Reading side-chain replacements in a minibinder against DNA topoisomerase IV

Target, DNA topoisomerase IV from Flavobacteriaceae (possibly one domain of it): MKYLLRVFSFLLAIVSLTSCYEVTRNCTDFKTGTFEFEALVGTELTKTTFVRNDSIEIDYYKGVADTSTIRWINDCEYVVTKKNPKNQAERKSIHMKILSTDATSYMFEYKLVGESNKERGTAVKISDNTSR

Starting design, a minibinder of 94 residues: RLRRGVWELLNQRFKREILEAERRFLREEIRRSRNNPRRQEAMIELFRFAMREARDPEIDADELARRILRRARLNPEVRDLYPRVERILYDVIR

Computed backbone of the complex, before any changes:
Amino acid sequence: MKYLLRVFSFLLAIVSLTSCYEVTRNCTDFKTGTFEFEALVGTELTKTTFVRNDSIEIDYYKGVADTSTIRWINDCEYVVTKKNPKNQAERKSIHMKILSTDATSYMFEYKLVGESNKERGTAVKISDNTSR
Amino acid sequence: RLRRGVWELLNQRFKREILEAERRFLREEIRRSRNNPRRQEAMIELFRFAMREARDPEIDADELARRILRRARLNPEVRDLYPRVERILYDVIR
């Protein structure tokens, strides 16, 4: 009886320890590379390609590259600031947060720094290439 | 498109917020002007102008605000509202 309870308690402790390690997202797998976002805009499926390295994110729209600086707050969150803003909307920094990760994709949320409205999207890593 | 789409969605939100802020302001001013139908009509036209200009996808919120302010400055019936309209519109986008 006493040995069975001790073995059971030890097994419960081992299981508890292993459960703690399952919370970690794999955000660092998506820190750099070439990515594609998909979203419905009205009735049209819209895709955008962006390239990220340690400090810069480049967005490609209608064949035109647009550069932003990024600053990682932690492994899963970064702030995007457009390098050459053309209007007041573009002066606003965007807080990006990776919510969950898969083998080749992640779900994220974003918002303006200082505001509470949040939007979500999904990105797929299509290559490890950081230059284009 | 998505990265510019994020800032473009923000720009479209600013355009909508400009229209809503202008609507609230002008509705109150129209109410205060019930004995001046010419001034009321000028304020209604200023709002209708803003709605038409906001439909242009090629203009951003900064340009929309500038166009509304230019229209307000040019009409003597509402020109006195210019400083208050200016503050309200730029508070939206700043």

The site on the target is built mostly from strands, which present the hydrophobic and aromatic residues Phe37, Phe50, Val80, Ile94, Met96, Phe108, Tyr110 and Leu112, along with the acidic Glu57, Asp59, Asp66 and Glu119. It also includes a stretch of loop and short helix from Lys86 to Lys92. The starting binder meets the site mainly through helix 1 and serves as the first running best. Every structure and binding verdict here is computed from a model of the interface, and none is measured.

1. Q: Is the W7M variant predicted to be a stronger binder, a weaker binder, or unchanged? A: A far weaker binder, by prediction. Trp7, in binder helix 1, lies against target Val80, Lys82, Glu90 and Ile94 and donates a hydrogen bond to the backbone of Lys92. With methionine, the binder cannot be placed reliably. Methionine has neither the broad ring nor its NH, and both losses may matter. Trp7 stays.

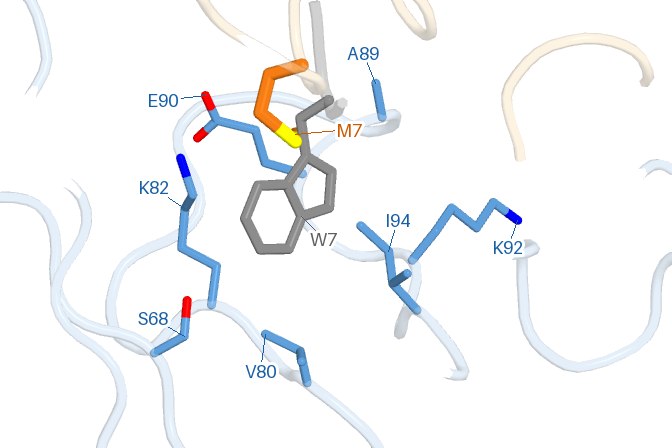
W7M, with the old side chain in gray, the new one in orange and target residues, including Val80, Lys82, Lys92 and Ile94, in blue. Here and below, any dashes link polar atoms that lie close in one sampled model; the text follows the consensus of the predictions, so the two can differ.

2. Q: Which label fits V6Y: beneficial, detrimental, or neutral? A: Neutral for predicted binding. Val6, in binder helix 1, touches target Ile94 and Tyr110. Tyrosine keeps both, reaches Val80 and Met96 and hydrogen-bonds to Glu57, while binder Leu9 settles against target Tyr110. The contacts do not explain why these additions bring no gain. The running best keeps Val6.

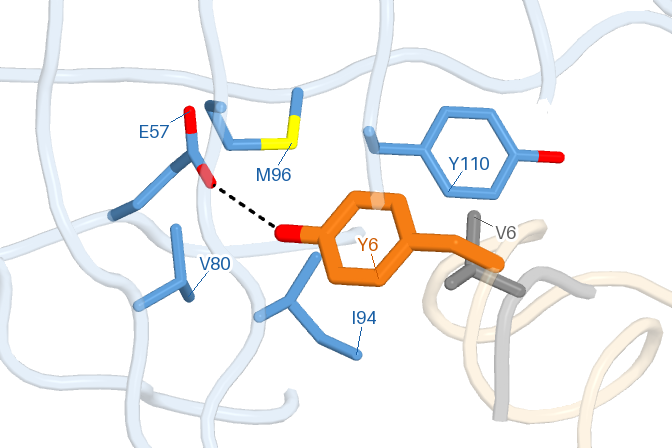
V6Y beside target Glu57, Val80, Ile94, Met96 and Tyr110.

3. Q: True or false: the D60Y variant and the running best are predicted to bind about equally. A: False; the variant is expected to bind far worse. Asp60, in a binder loop, rests against target Asn87 and hydrogen-bonds to it. Tyrosine yields no trustworthy complex. A short carboxylate is a good partner for an asparagine amide, and a bulky ring probably cannot reproduce that geometry. Asp60 stays.

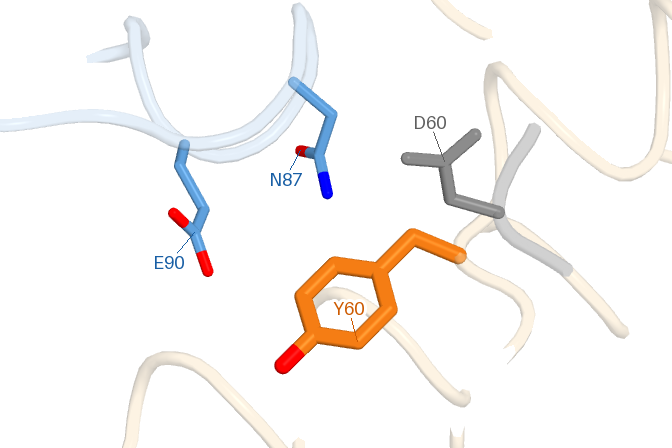
D60Y with target Asn87 and Glu90.

4. Q: Is N11W positive, negative, or null for predicted affinity? A: Strongly negative, most likely. Asn11, in binder helix 1, only grazes target Ala89, yet the tryptophan variant has no dependable bound position. There is little contact to lose, so the large ring may simply lack room. Asn11 is retained.

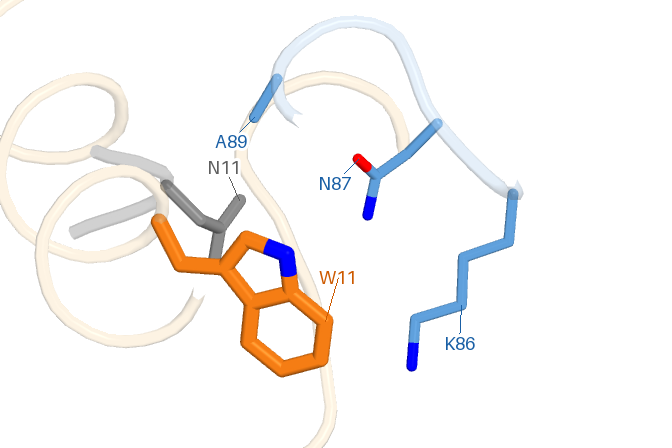
N11W near target Lys86, Asn87 and Ala89.

5. Q: Which bin takes D62E: stronger binder, weaker binder, or no change? A: Weaker binder, as modelled. Asp62, in binder helix 3, sits against target Asn87 and Gln88 and hydrogen-bonds to the Gln88 backbone. With glutamate, the binder's placement becomes uncertain. The charge is unchanged, which suggests that side-chain length matters to this bond. Asp62 stays.

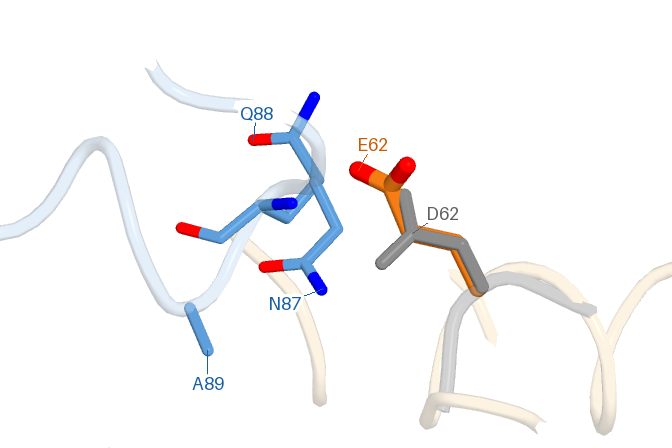
D62E with target Asn87, Gln88 and Ala89.

6. Q: Is F14H best labelled beneficial, detrimental, or neutral? A: Detrimental to predicted binding. Phe14, in binder helix 1, leans on target Ala89 and Lys92, whereas the histidine variant gives no reliable arrangement. A smaller, more polar ring is probably a poorer match for the alanine methyl and the hydrocarbon part of the lysine. Phe14 stays.

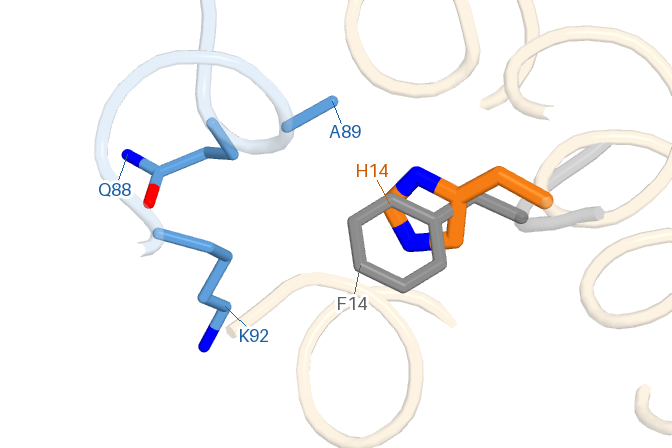
F14H beside target Gln88, Ala89 and Lys92.

7. Q: The D62Y variant and the running best have about equal predicted affinity. True or false? A: False; the variant's is computed to be far lower. No credible complex forms in the model. Tyrosine likely crowds target Asn87 and Gln88 and puts its hydroxyl too far out to replace the hydrogen bond made by binder Asp62. The replacement is dropped.

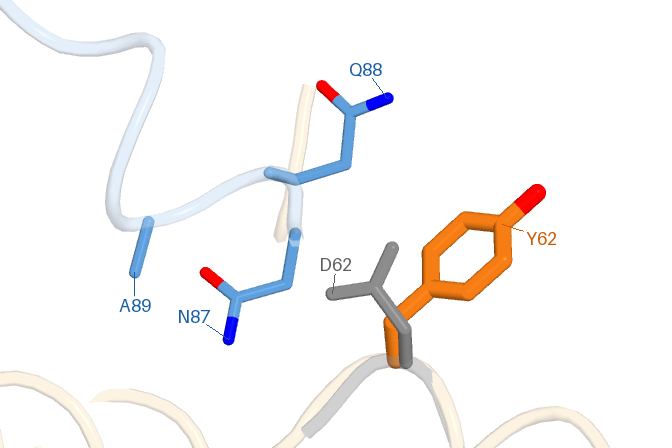
D62Y near target Asn87, Gln88 and Ala89.

8. Q: How does D62L rate for predicted affinity: positive, negative, or null? A: Very negative, most likely. Leucine is closer in shape to binder Asp62, but its side chain cannot hydrogen-bond to the backbone of target Gln88, and the bound position is again unresolved. Taken with the glutamate and tyrosine variants, this suggests a need for both short reach and polarity. Asp62 remains.

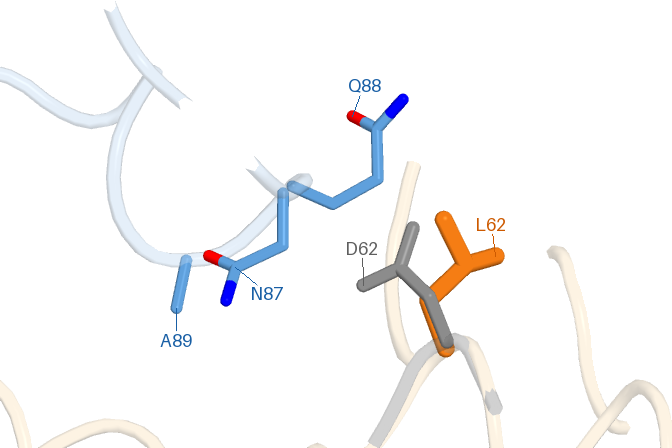
D62L beside target Asn87, Gln88 and Ala89.

9. Q: Does W7I sort as a stronger binder, a weaker binder, or no change? A: A much weaker binder, in the prediction. The variant cannot be seated with confidence. Isoleucine is hydrophobic, but it is probably too short to span target Val80, Lys82, Glu90 and Ile94 as binder Trp7 does, and it offers no side-chain donor to the target's Lys92 backbone. Trp7 stays.

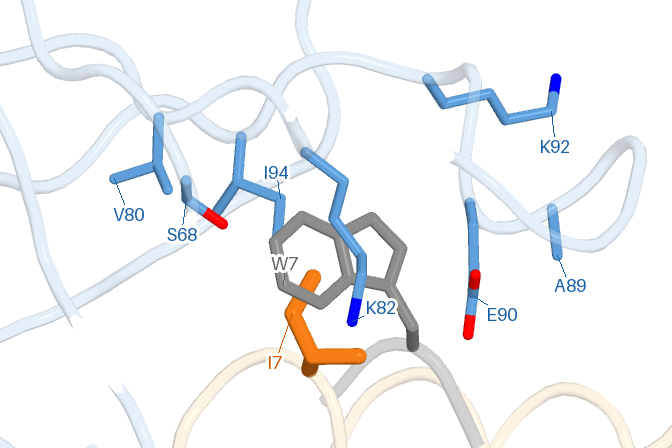
W7I among target Val80, Lys82, Glu90, Lys92 and Ile94.

10. Q: Which label suits L9R: beneficial, detrimental, or neutral? A: Beneficial for predicted binding. Leu9, in binder helix 1, only brushes target Tyr110, whereas arginine forms a salt bridge with target Glu119. The binder also shifts, bringing its Leu2, Arg3 and Val6 against target Tyr110, Ile94 and Leu112, respectively. Binder Trp7 leaves target Val80, and the backbone of binder Arg94 loses its hydrogen bond to target Lys92. The new charge pair plausibly drives the gain, though the repacking may contribute. This variant becomes the running best.

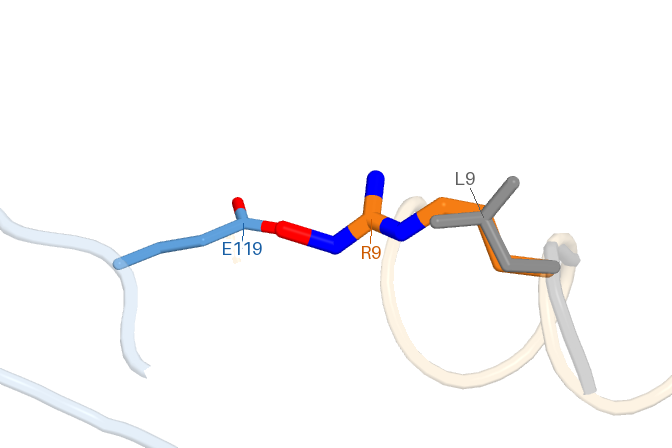
L9R with target Glu119.

11. Q: With binder Arg9 in place, the D62L variant and the running best are predicted to bind about equally. True or false? A: False; the variant is expected to bind far worse. Binder Asp62 still touches target Asn87 and bonds to the Gln88 backbone, and leucine again leaves the complex ill defined. The added salt bridge apparently cannot make up for losing this polar contact. Asp62 stays.

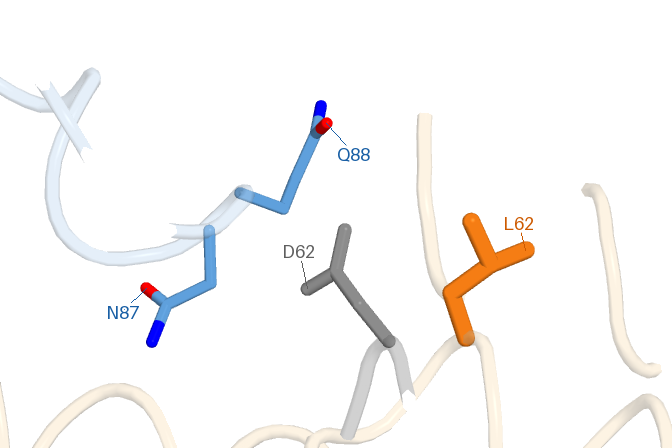
D62L with target Asn87 and Gln88.

12. Q: For modelled affinity, is W7L positive, negative, or null? A: Sharply negative, most likely. In the running best, binder Trp7 lies against target Lys82, Glu90 and Ile94 and keeps its bond to the Lys92 backbone. Leucine, like methionine and isoleucine, gives no secure placement, so hydrophobicity alone seems insufficient here. Trp7 is kept.

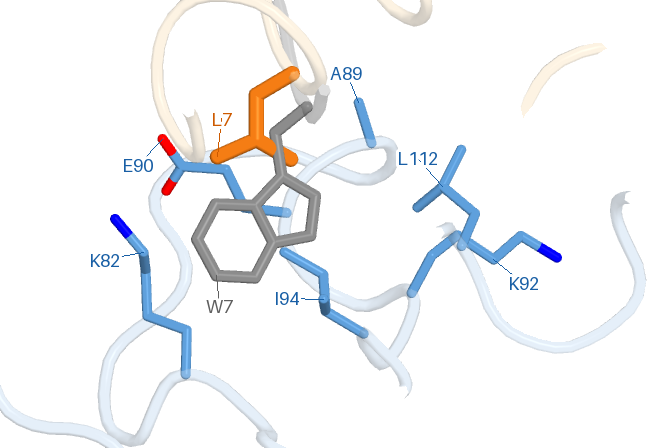
W7L near target Lys82, Glu90, Lys92 and Ile94.

13. Q: Where does R9V belong: stronger binder, weaker binder, or no change? A: Weaker binder, by computation. Valine touches target Tyr110 and Glu119 but cannot form the salt bridge. The binder shifts, and its Val6, Glu8 and Leu10 gain contact with target Phe108, Val41 and Ile94, respectively. Meanwhile binder Leu2 leaves target Phe37 and Tyr110, and binder Arg3 loses a salt bridge to target Glu57. The new packing seems not to repay these losses. Arg9 stays.

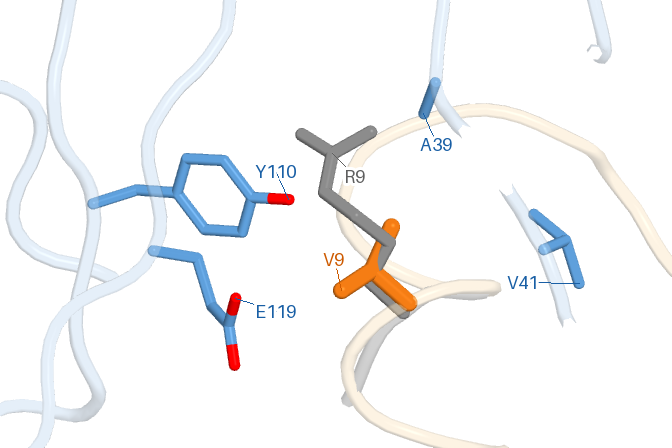
R9V among target Ala39, Val41, Tyr110 and Glu119.

14. Q: Should N11E be called beneficial, detrimental, or neutral? A: Highly detrimental to predicted binding. Binder Asn11 makes only glancing contact with target Asn87 and Ala89, and glutamate gives no convincing complex. Such light contacts do not explain so large a loss. Since tryptophan also fares badly, a longer side chain may be hard to accommodate. Asn11 stays.

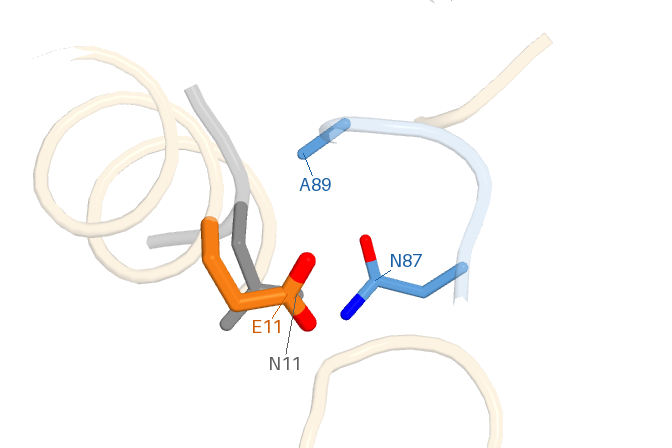
N11E beside target Asn87 and Ala89.

15. Q: True or false: the W7D variant roughly matches the running best in predicted binding. A: False; it is modelled to bind far worse. No reliable bound structure emerges. Aspartate removes the ring that covers target Ile94 and the donor for the Lys92 backbone, and its charge may also be unwelcome near target Glu90. Binder Trp7 remains.

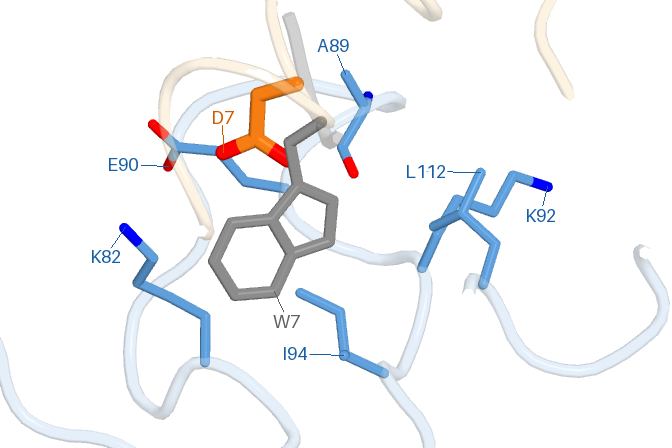
W7D with target Lys82, Glu90, Lys92 and Ile94.

16. Q: Does L2R rate as positive, negative, or null for predicted affinity? A: Positive, most likely. Leu2, in the loop before binder helix 1, contacts target Phe37 and Tyr110. Arginine lies along target Phe37 and Phe108 and forms salt bridges with Glu57 and Asp59. Its long stem and charged tip appear to suit an aromatic patch with an acidic rim, enough to outweigh the like charge of nearby target Arg52. L2R joins L9R in the running best.

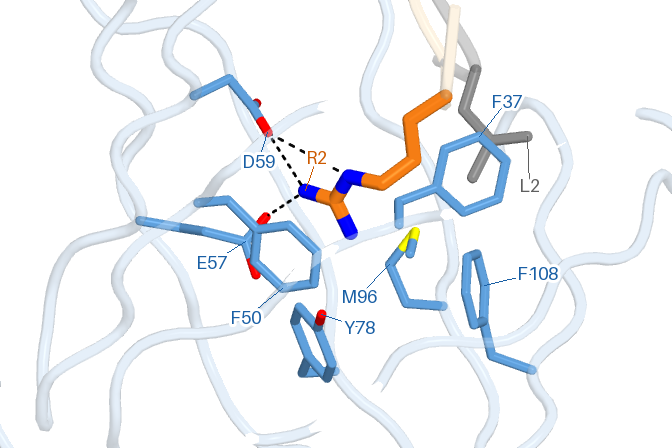
L2R among target Phe37, Glu57, Asp59 and Phe108.

17. Q: Is the R3P variant a stronger binder, a weaker binder, or unchanged? A: A stronger binder, by prediction. Arg3, at the start of binder helix 1, touches target Val80, Ile94 and Tyr110 and forms salt bridges with Glu57 and Asp59. Proline gives up the charge and nestles among target Phe37, Phe50, Met96, Phe108 and Tyr110. Binder Arg4 takes up target Glu57, through a salt bridge and a hydrogen bond to its backbone, and the backbone of binder Arg1 bonds to target Tyr110. Proline is generally well tolerated at the start of a helix, and its compact ring probably fits this hydrophobic pocket while neighbouring arginines satisfy the acids. R3P is carried forward.

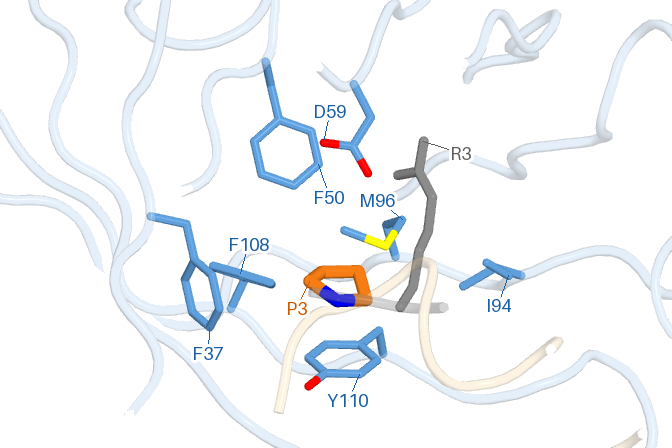
R3P among target Phe37, Phe50, Met96, Phe108 and Tyr110.

The best design overall carries L2R, R3P and L9R and is predicted to bind far better than the start, with a confidently modelled interface.

Its sequence: RRPRGVWERLNQRFKREILEAERRFLREEIRRSRNNPRRQEAMIELFRFAMREARDPEIDADELARRILRRARLNPEVRDLYPRVERILYDVIR

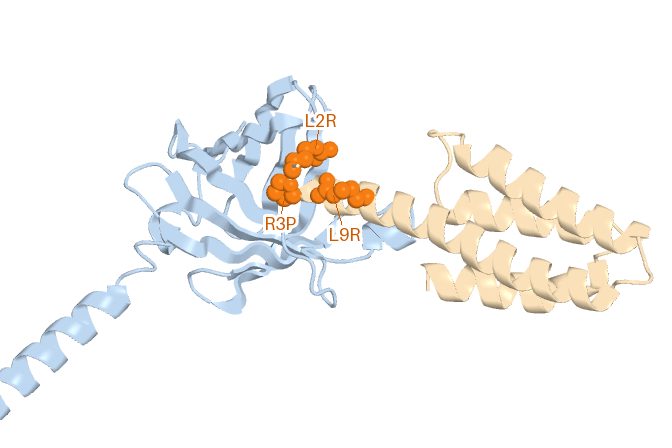
The whole final complex, with the target in pale blue, the binder in pale orange and the side chains that differ from the start as orange spheres.

Against this target, the predictions favor compact hydrophobic packing flanked by positive charge. Binder Pro3 occupies the aromatic pocket around target Phe37, Phe50 and Phe108, while binder Val6 and Leu10 between them cover target Ile94, Tyr110 and Leu112. Arginines meet the surrounding acids. In the final model, binder Arg2 pairs with target Asp59, binder Arg4 with target Glu57 and Asp66, binder Arg1 and Arg9 with target Glu119, and binder Arg13 with target Glu115. Of these arginines, only Arg2 and Arg9 are tested by replacement.

Along the target's Asn87 to Lys92 stretch, the predictions favor a large ring with a hydrogen-bond donor at binder position 7 (tryptophan), a nonpolar ring at 14 (phenylalanine), a small neutral side chain at 11 (asparagine) and short carboxylates at 60 and 62 (aspartate). They give no reward for enlarging Val6 to tyrosine. They weigh against aliphatic or acidic replacements at 7, leucine or valine at 9, tryptophan or glutamate at 11, histidine at 14, tyrosine at 60, and longer or nonpolar side chains at 62, even one as similar as glutamate.